# A nanobody against a Gilliamella antitermination protein

Target, an antitermination protein from Gilliamella: MLLEYAITMVDPKSVNLLFTASTTKGQFTKSDVMVSLGILQSRCPFGLSLILAKYQKDKSSRERALSILKQECSASIPYHVRKTASKKLNLVIHTLCNLVINDYSRTADTVILPCRCRGRGLVNGNVCTRCHGNGIRRISSVKIYNLMIGILDIEKTAWVRYWKPFYDELISKCEAAESEAAKEFKKITD

Starting nanobody, numbered sequentially along the chain: QVQLVESGGGLVQAGGSLRLSCAASESLSSFDVLGWFRQAPGPEREFVATIVGRNGYTYYRNSVKGRFTISRDNAKNTVYLQMNNMKPEDTAVYYCAAIRADGGLRLRDAYYWGQGTQVTVSS

Computed backbone of the complex, before any changes:
Amino acid sequence: MLLEYAITMVDPKSVNLLFTASTTKGQFTKSDVMVSLGILQSRCPFGLSLILAKYQKDKSSRERALSILKQECSASIPYHVRKTASKKLNLVIHTLCNLVINDYSRTADTVILPCRCRGRGLVNGNVCTRCHGNGIRRISSVKIYNLMIGILDIEKTAWVRYWKPFYDELISKCEAAESEAAKEFKKITD
Amino acid sequence: QVQLVESGGGLVQAGGSLRLSCAASESLSSFDVLGWFRQAPGPEREFVATIVGRNGYTYYRNSVKGRFTISRDNAKNTVYLQMNNMKPEDTAVYYCAAIRADGGLRLRDAYYWGQGTQVTVSS
């Protein structure tokens, strides 16, 4: 079962049209999906929390995802970024991780900046390799920079060389976590 | 073998409260999930609530959300279901269930079950 399908089915804000006929032949029930999501939360807590924050807009899951990402950010923060942050390190980690979660959690129906696939997520029926089906572009480097200089003085050359690559690494961690969660869910439900 | 021992079932009046307990034979952290199912007169055993053994995250059936609370005591290897504002529709045999974190099993084969405890809500 696809994870995105399962989280739509159990979303308290949506209609469960996709499962109306599945209960009579030993197929997956809502109960099975709920248990499978519990197993997934045990095995892939970051990935599932990100997906619930993104697709269900679940505030509790966003808080979990933010907490986990801040731990990973603190563990992998580059020397130059840490040095520039100095006494503001906790504020910098918090601000970067919130920006990453907000950027990652955007969907085509909530943004004006579509992917080069024109917001479709597909190119000739195949998943777009730039947005991976999301249909949106990431927030521009300039916009992120302008938000960060509101809390910390960062030279533009340092931004391009050290800060933006680190931001992109954090986005990649979110994408990898989602992919891992989707693969694990397919194994649980296979 | 995993053993799950339920207690706390019984008769309660509508609007009342009841607390179920499920003692596990292993540390709760050895399970991906523990939880509660129920079976009323009818064809299916239905999900009520689960708790993730390792980190304590919880999931609920929508119809019990806000009335039922699943919790744990790691020192006693015990999971609880606090049932408040009970309704006649909550009348069922309640089963404790768990899935061990050792992986590799198909979901249908992964369940360990308790014996069940009757809960009856009178109007």

All structures and binding changes were computed, and none was confirmed by experiment.

## 1. D32G+T50R+L107I+Y111H

Binder D32 contacted target I39 and S42 and formed a salt bridge with R43. Binder T50 grazed target V35, Y111 rested on it, and L107 met target F28 and D32. Swapping in these mutations was predicted to weaken binding greatly. No reliable pose emerged; losing the salt bridge and crowding in arginine were both plausible causes.

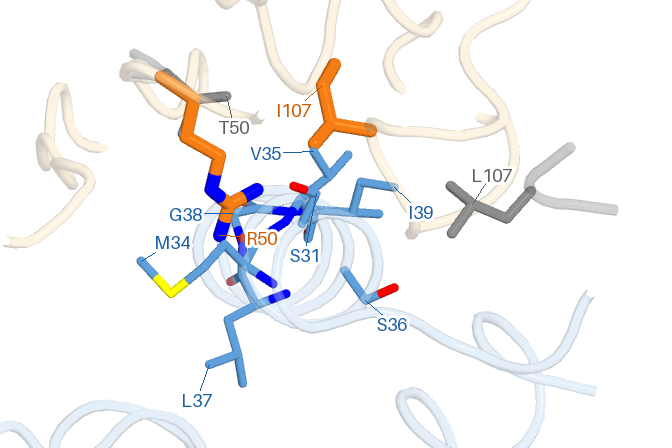
L107I+T50R overlaid on the earlier pose near target M34, V35 and I39, with old side chains gray, new ones orange and target residues blue. Throughout, dashed lines are the polar contacts of just the one model drawn; the description keeps to bonds found in a majority of the models.

## 2. V33K+V52N+G103W+R108E

Binder V33 lay against target G38 and I39, and V52 against G38, Q41 and S42. Binder G103 and R108 skimmed target R43 and G26, respectively. Following these mutations, the nanobody was expected to bind far less tightly. Its placement was uncertain, although lysine probably suited the nonpolar patch poorly.

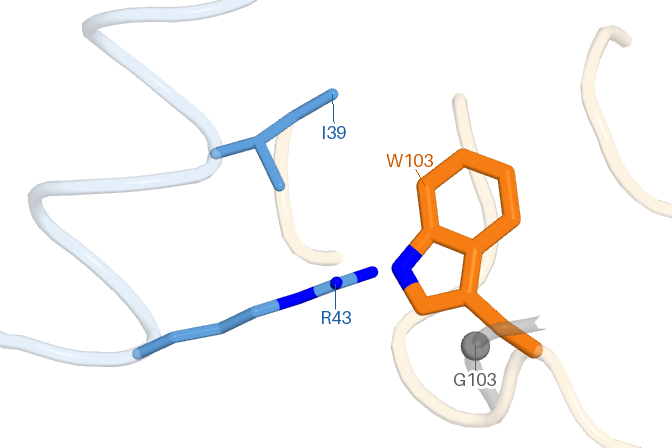
G103W overlaid on the earlier pose near target I39 and R43.

## 3. D32N+V33F

Binder D32 paired with target R43, while V33 touched target G38 and I39. Predicted binding strength seemed far lower than for the starting design. No dependable pose was found, leaving lost charge and added bulk as possible explanations.

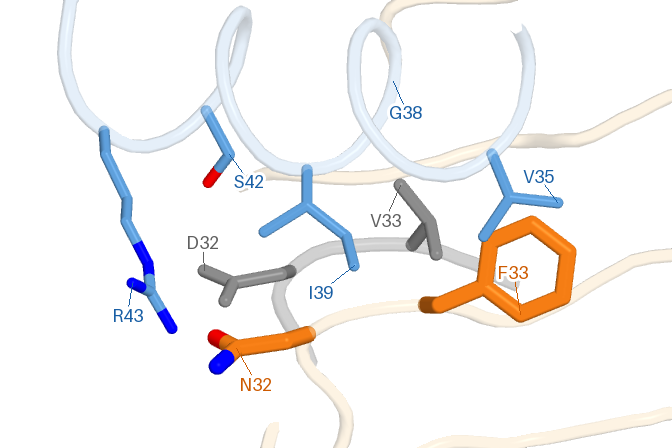
D32N+V33F beside target G38, I39, S42 and R43.

## 4. T50F+Y57Q+Y59M

Binder T50 grazed target V35, and Y57 touched target Q41 and R64. Binder Y59 covered target M34 and G38 and hydrogen-bonded to Q41. Swapping in these mutations gave a stronger predicted binder, which became the best design so far.

Binder F50 reached target M34, V35 and G38, Q57 hydrogen-bonded to Q41, and M59 met M34 and L37. Broader nonpolar contact may have outweighed the loss of binder R54's hydrogen bond to the target S42 backbone.

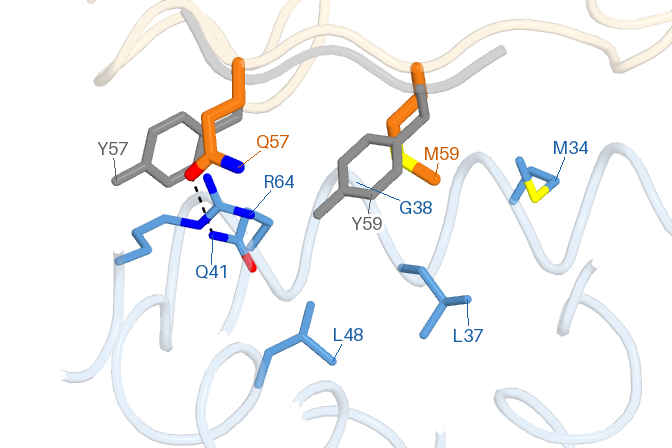
Y59M+Y57Q beside target M34, L37, Q41 and R64.

## 5. D32S+V33I

Binder D32 engaged target I39, S42 and R43, and V33 touched G38 and I39. Following D32S+V33I, the nanobody was predicted to bind far less tightly than variant 4.

Binder I33 kept valine's partners, but S32 made no lasting contact. A new backbone hydrogen bond from binder A101 to target R43 apparently could not replace aspartate's interactions.

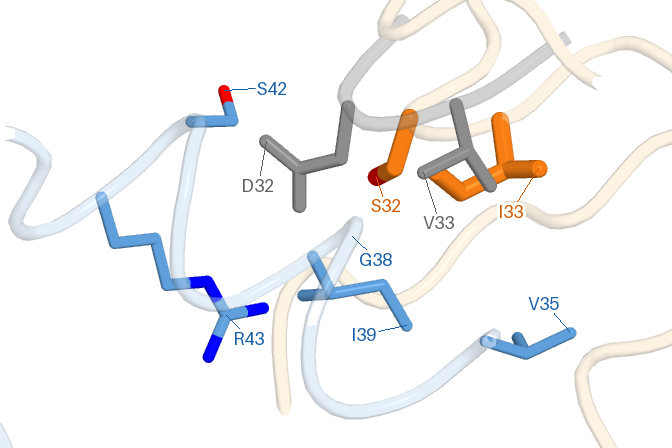
V33I+D32S beside target G38, I39, S42 and R43.

## 6. V52S+Q57Y+T58P+M59Y

Binder V52 touched target Q41 and S42, Q57 engaged Q41 and R64, and M59 met M34 and L37. Binder T58 had no regular partner. Computed binding strength seemed higher than for variant 4, making this the best design so far.

Binder S52 hydrogen-bonded to target S42, and the P58 backbone to Q41. Of the restored tyrosines, Y57 spread over target Q41, P45, R64 and I68, and Y59 over M34, L37 and G38. Serine plausibly suited its polar neighbour, while proline may have steadied the CDR2 loop.

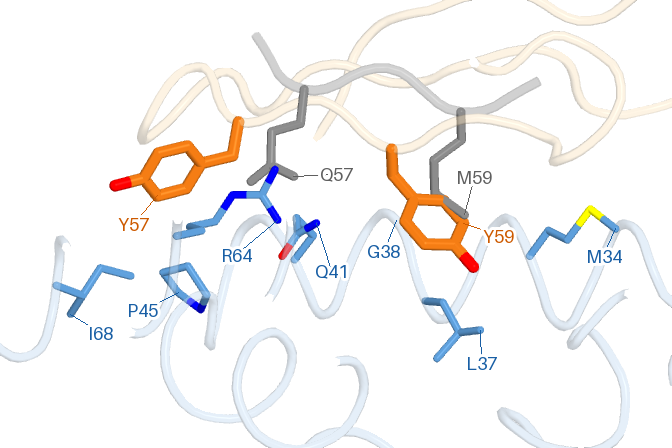
M59Y+Q57Y beside target M34, L37, Q41, P45 and R64.

## 7. S52I+N55D+P58N+Y111F

Binder S52 hydrogen-bonded to target S42, N55 to the Q41 and S42 backbone, and P58 to Q41. Binder Y111 rested on target V35. Swapping in these mutations left a far weaker predicted binder than variant 6. The pose was unresolved, so disruption of those hydrogen bonds remained conjecture.

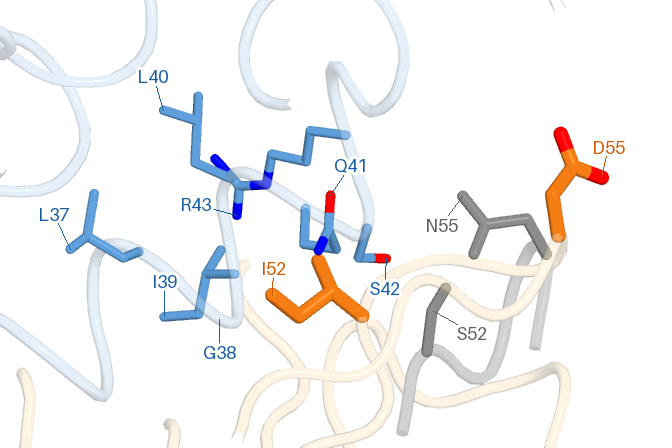
S52I+N55D overlaid on the earlier pose near target Q41, S42 and R43.

## 8. F50L+N55Y

Binder F50 touched target V35, and N55 hydrogen-bonded to the target backbone at Q41 and S42. Following F50L+N55Y, the nanobody was expected to bind far less tightly than variant 6.

Leucine still reached target V35. Binder Y55 lay against target S42 and P45 without asparagine's hydrogen bonds, and binder S52 also lost its bond. These polar losses probably outweighed the added packing.

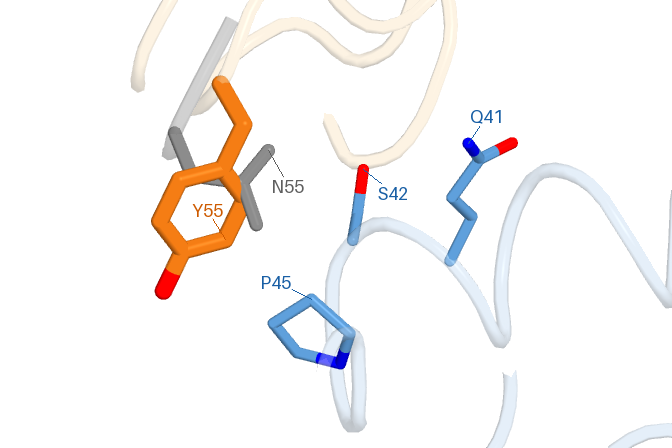
N55Y beside target Q41, S42 and P45.

## 9. F50H+R54Y+Y111G

Binder F50 and Y111 both touched target V35, while R54 sat near the similarly charged target R43. Modelled binding strength seemed far lower than for variant 6.

Binder H50 hydrogen-bonded to the target backbone at M34 and G38, Y54 only brushed target S42, and G111 had no persistent contact. Uncovering target V35 may have cost more than removing the charge repulsion gained.

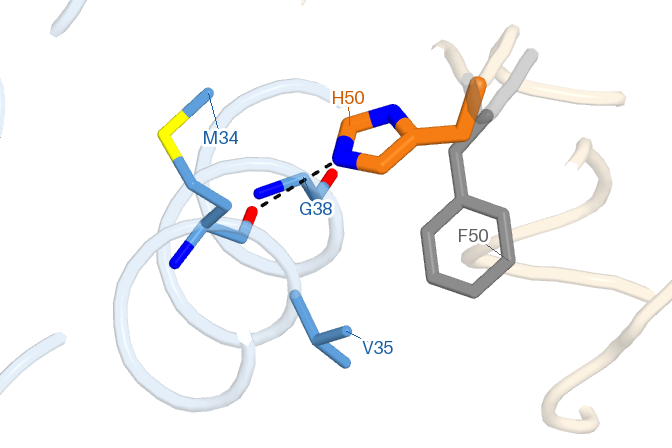
F50H beside target M34, V35 and G38.

## 10. D32M+F50N+N55Q+Y59F

Binder D32 paired with target R43, F50 touched V35, N55 bonded to the Q41 and S42 backbone, and Y59 covered M34, L37 and G38. Swapping in these mutations was predicted to leave a much weaker binder than variant 6.

Binder F59 preserved its packing, but M32 lacked the salt bridge, N50 made only glancing contact, and Q55 bonded only to target S42. Binder S52 also lost its hydrogen bond, suggesting cumulative polar losses.

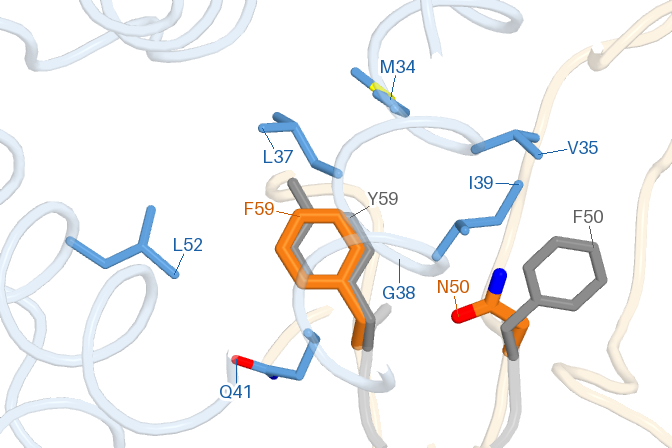
Y59F+F50N beside target M34, V35, L37 and G38.

## 11. F50T+Y111F

Binder F50 and Y111 both rested on target V35. Following F50T+Y111F, the nanobody was predicted to bind more tightly than variant 6 and became the best design so far.

The restored T50 only skimmed target V35 and G38, F111 stayed on V35, and binder L107 moved from target V35 to F28. Phenylalanine plausibly suited the nonpolar valine, but the contacts did not clearly explain the gain.

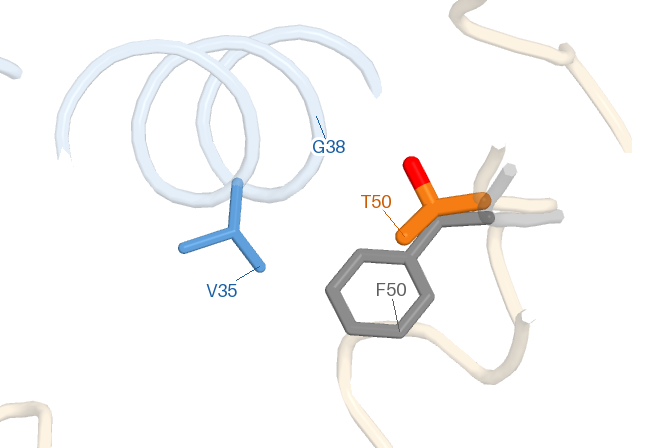
F50T beside target V35 and G38.

## 12. S52T+G53T+R54S+F111Y

Binder S52 hydrogen-bonded to target S42, G53 had no regular partner, R54 lay near target R43, and F111 touched target V35. Predicted binding strength seemed far lower than for variant 11.

New hydrogen bonds joined binder T52 to the target G38 backbone, S54 to target S42, and Y111 to target D32. However, the nanobody shifted, losing the salt bridge from its own D32 and the contact between its F37 and target V35. Those losses probably dominated.

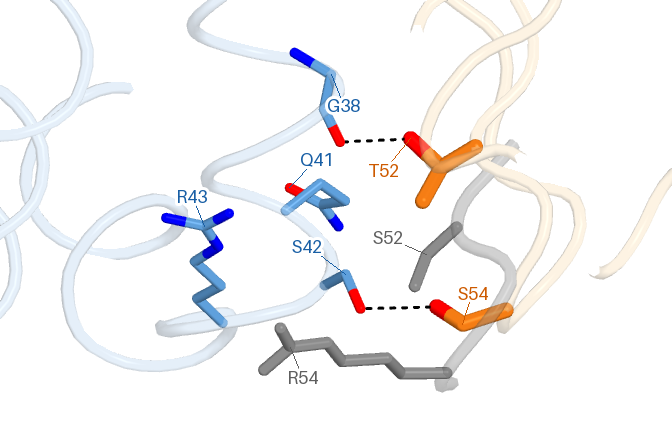
S52T+R54S beside target G38, S42 and R43.

## 13. S52T+P58T

Binder S52 and the P58 backbone hydrogen-bonded to target S42 and Q41, respectively. Swapping in two threonines gave a far weaker predicted binder than variant 11. No trustworthy pose emerged; an extra methyl group or a looser backbone might have disturbed CDR2.

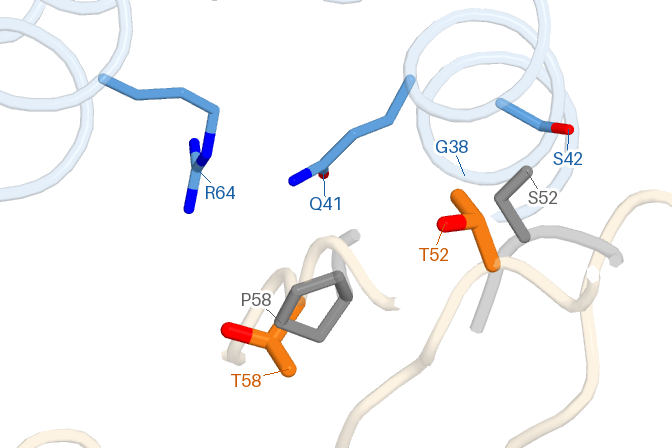
S52T+P58T beside target Q41, S42 and R64.

## 14. T50D+P58F+R106N

Binder T50 grazed target V35 and G38, P58 bonded to target Q41, and R106 had no lasting contact. Following these mutations, the nanobody was expected to bind far less tightly than variant 11. Its position was uncertain, but charge beside a nonpolar patch and loss of proline were possible liabilities.

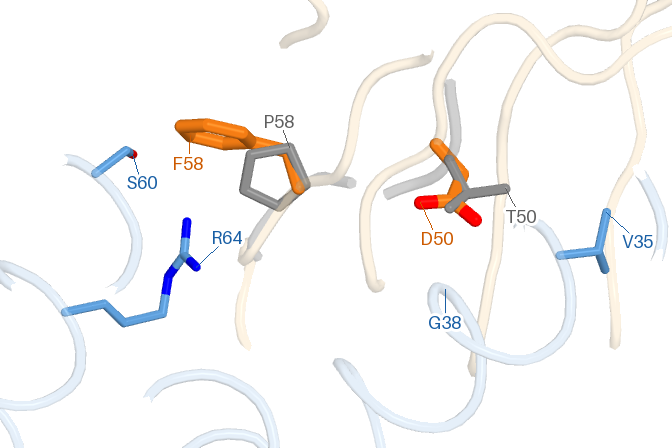
P58F+T50D beside target V35, G38, S60 and R64.

## 15. V33M+S52T

Binder V33 touched target I39, and S52 hydrogen-bonded to target S42. Computed binding strength seemed far lower than for variant 11. Either larger side chain could have crowded the target helix, though no reliable pose showed this.

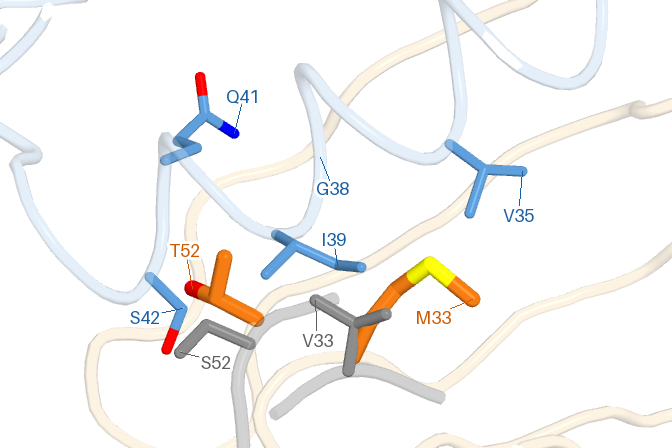
S52T+V33M beside target G38, I39 and S42.

## 16. D32S+S52T+N55H+Y59L

Binder D32 paired with target R43, S52 bonded to S42, N55 bonded to the Q41 and S42 backbone, and Y59 covered M34, L37 and G38. Swapping in these mutations left a weaker predicted binder than variant 11.

Binder S32 hydrogen-bonded to target S42 but lacked the salt bridge. Binder T52 and H55 lost their predecessors' hydrogen bonds, and L59 missed target G38. Any of these losses could have contributed.

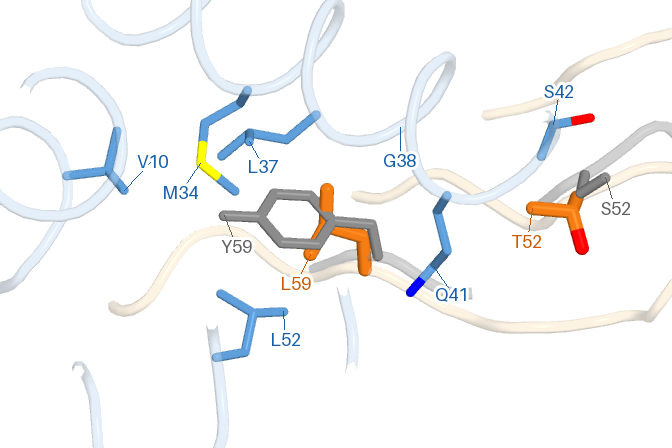
Y59L+S52T beside target M34, L37, Q41 and S42.

## What the target wants from a binder

Variant 11 was the best overall, carrying V52S+T58P+Y111F and predicted to bind far more strongly than the starting nanobody.

Its sequence: QVQLVESGGGLVQAGGSLRLSCAASESLSSFDVLGWFRQAPGPEREFVATISGRNGYPYYRNSVKGRFTISRDNAKNTVYLQMNNMKPEDTAVYYCAAIRADGGLRLRDAFYWGQGTQVTVSS

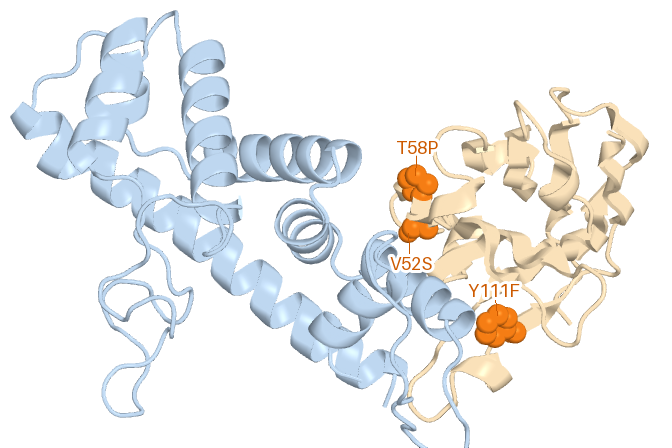
The final complex, with the target pale blue, the binder pale orange and side chains differing from the start as orange spheres.

Mutations always came in groups, so individual preferences were inferred. The predictions favored nonpolar coverage of the target helix from M34 to I39: binder aromatics F37, F47 and F111 around target V35, Y59 over M34, L37 and G38, and compact V33 with I99 against I39. Position 50 accommodated threonine or phenylalanine.

Around target Q41 to R43, they favored precise polar partners: acidic binder D32 for the salt bridge, small S52 and N55 for hydrogen bonds, and the P58 backbone facing Q41, with the Y57 ring alongside.

The predictions disfavored every variant that replaced binder D32 or N55, enlarged V33 or S52, removed P58, or put a charged residue at position 50. They favored keeping the salt bridge and the CDR2 hydrogen bonds over trading them for new contacts.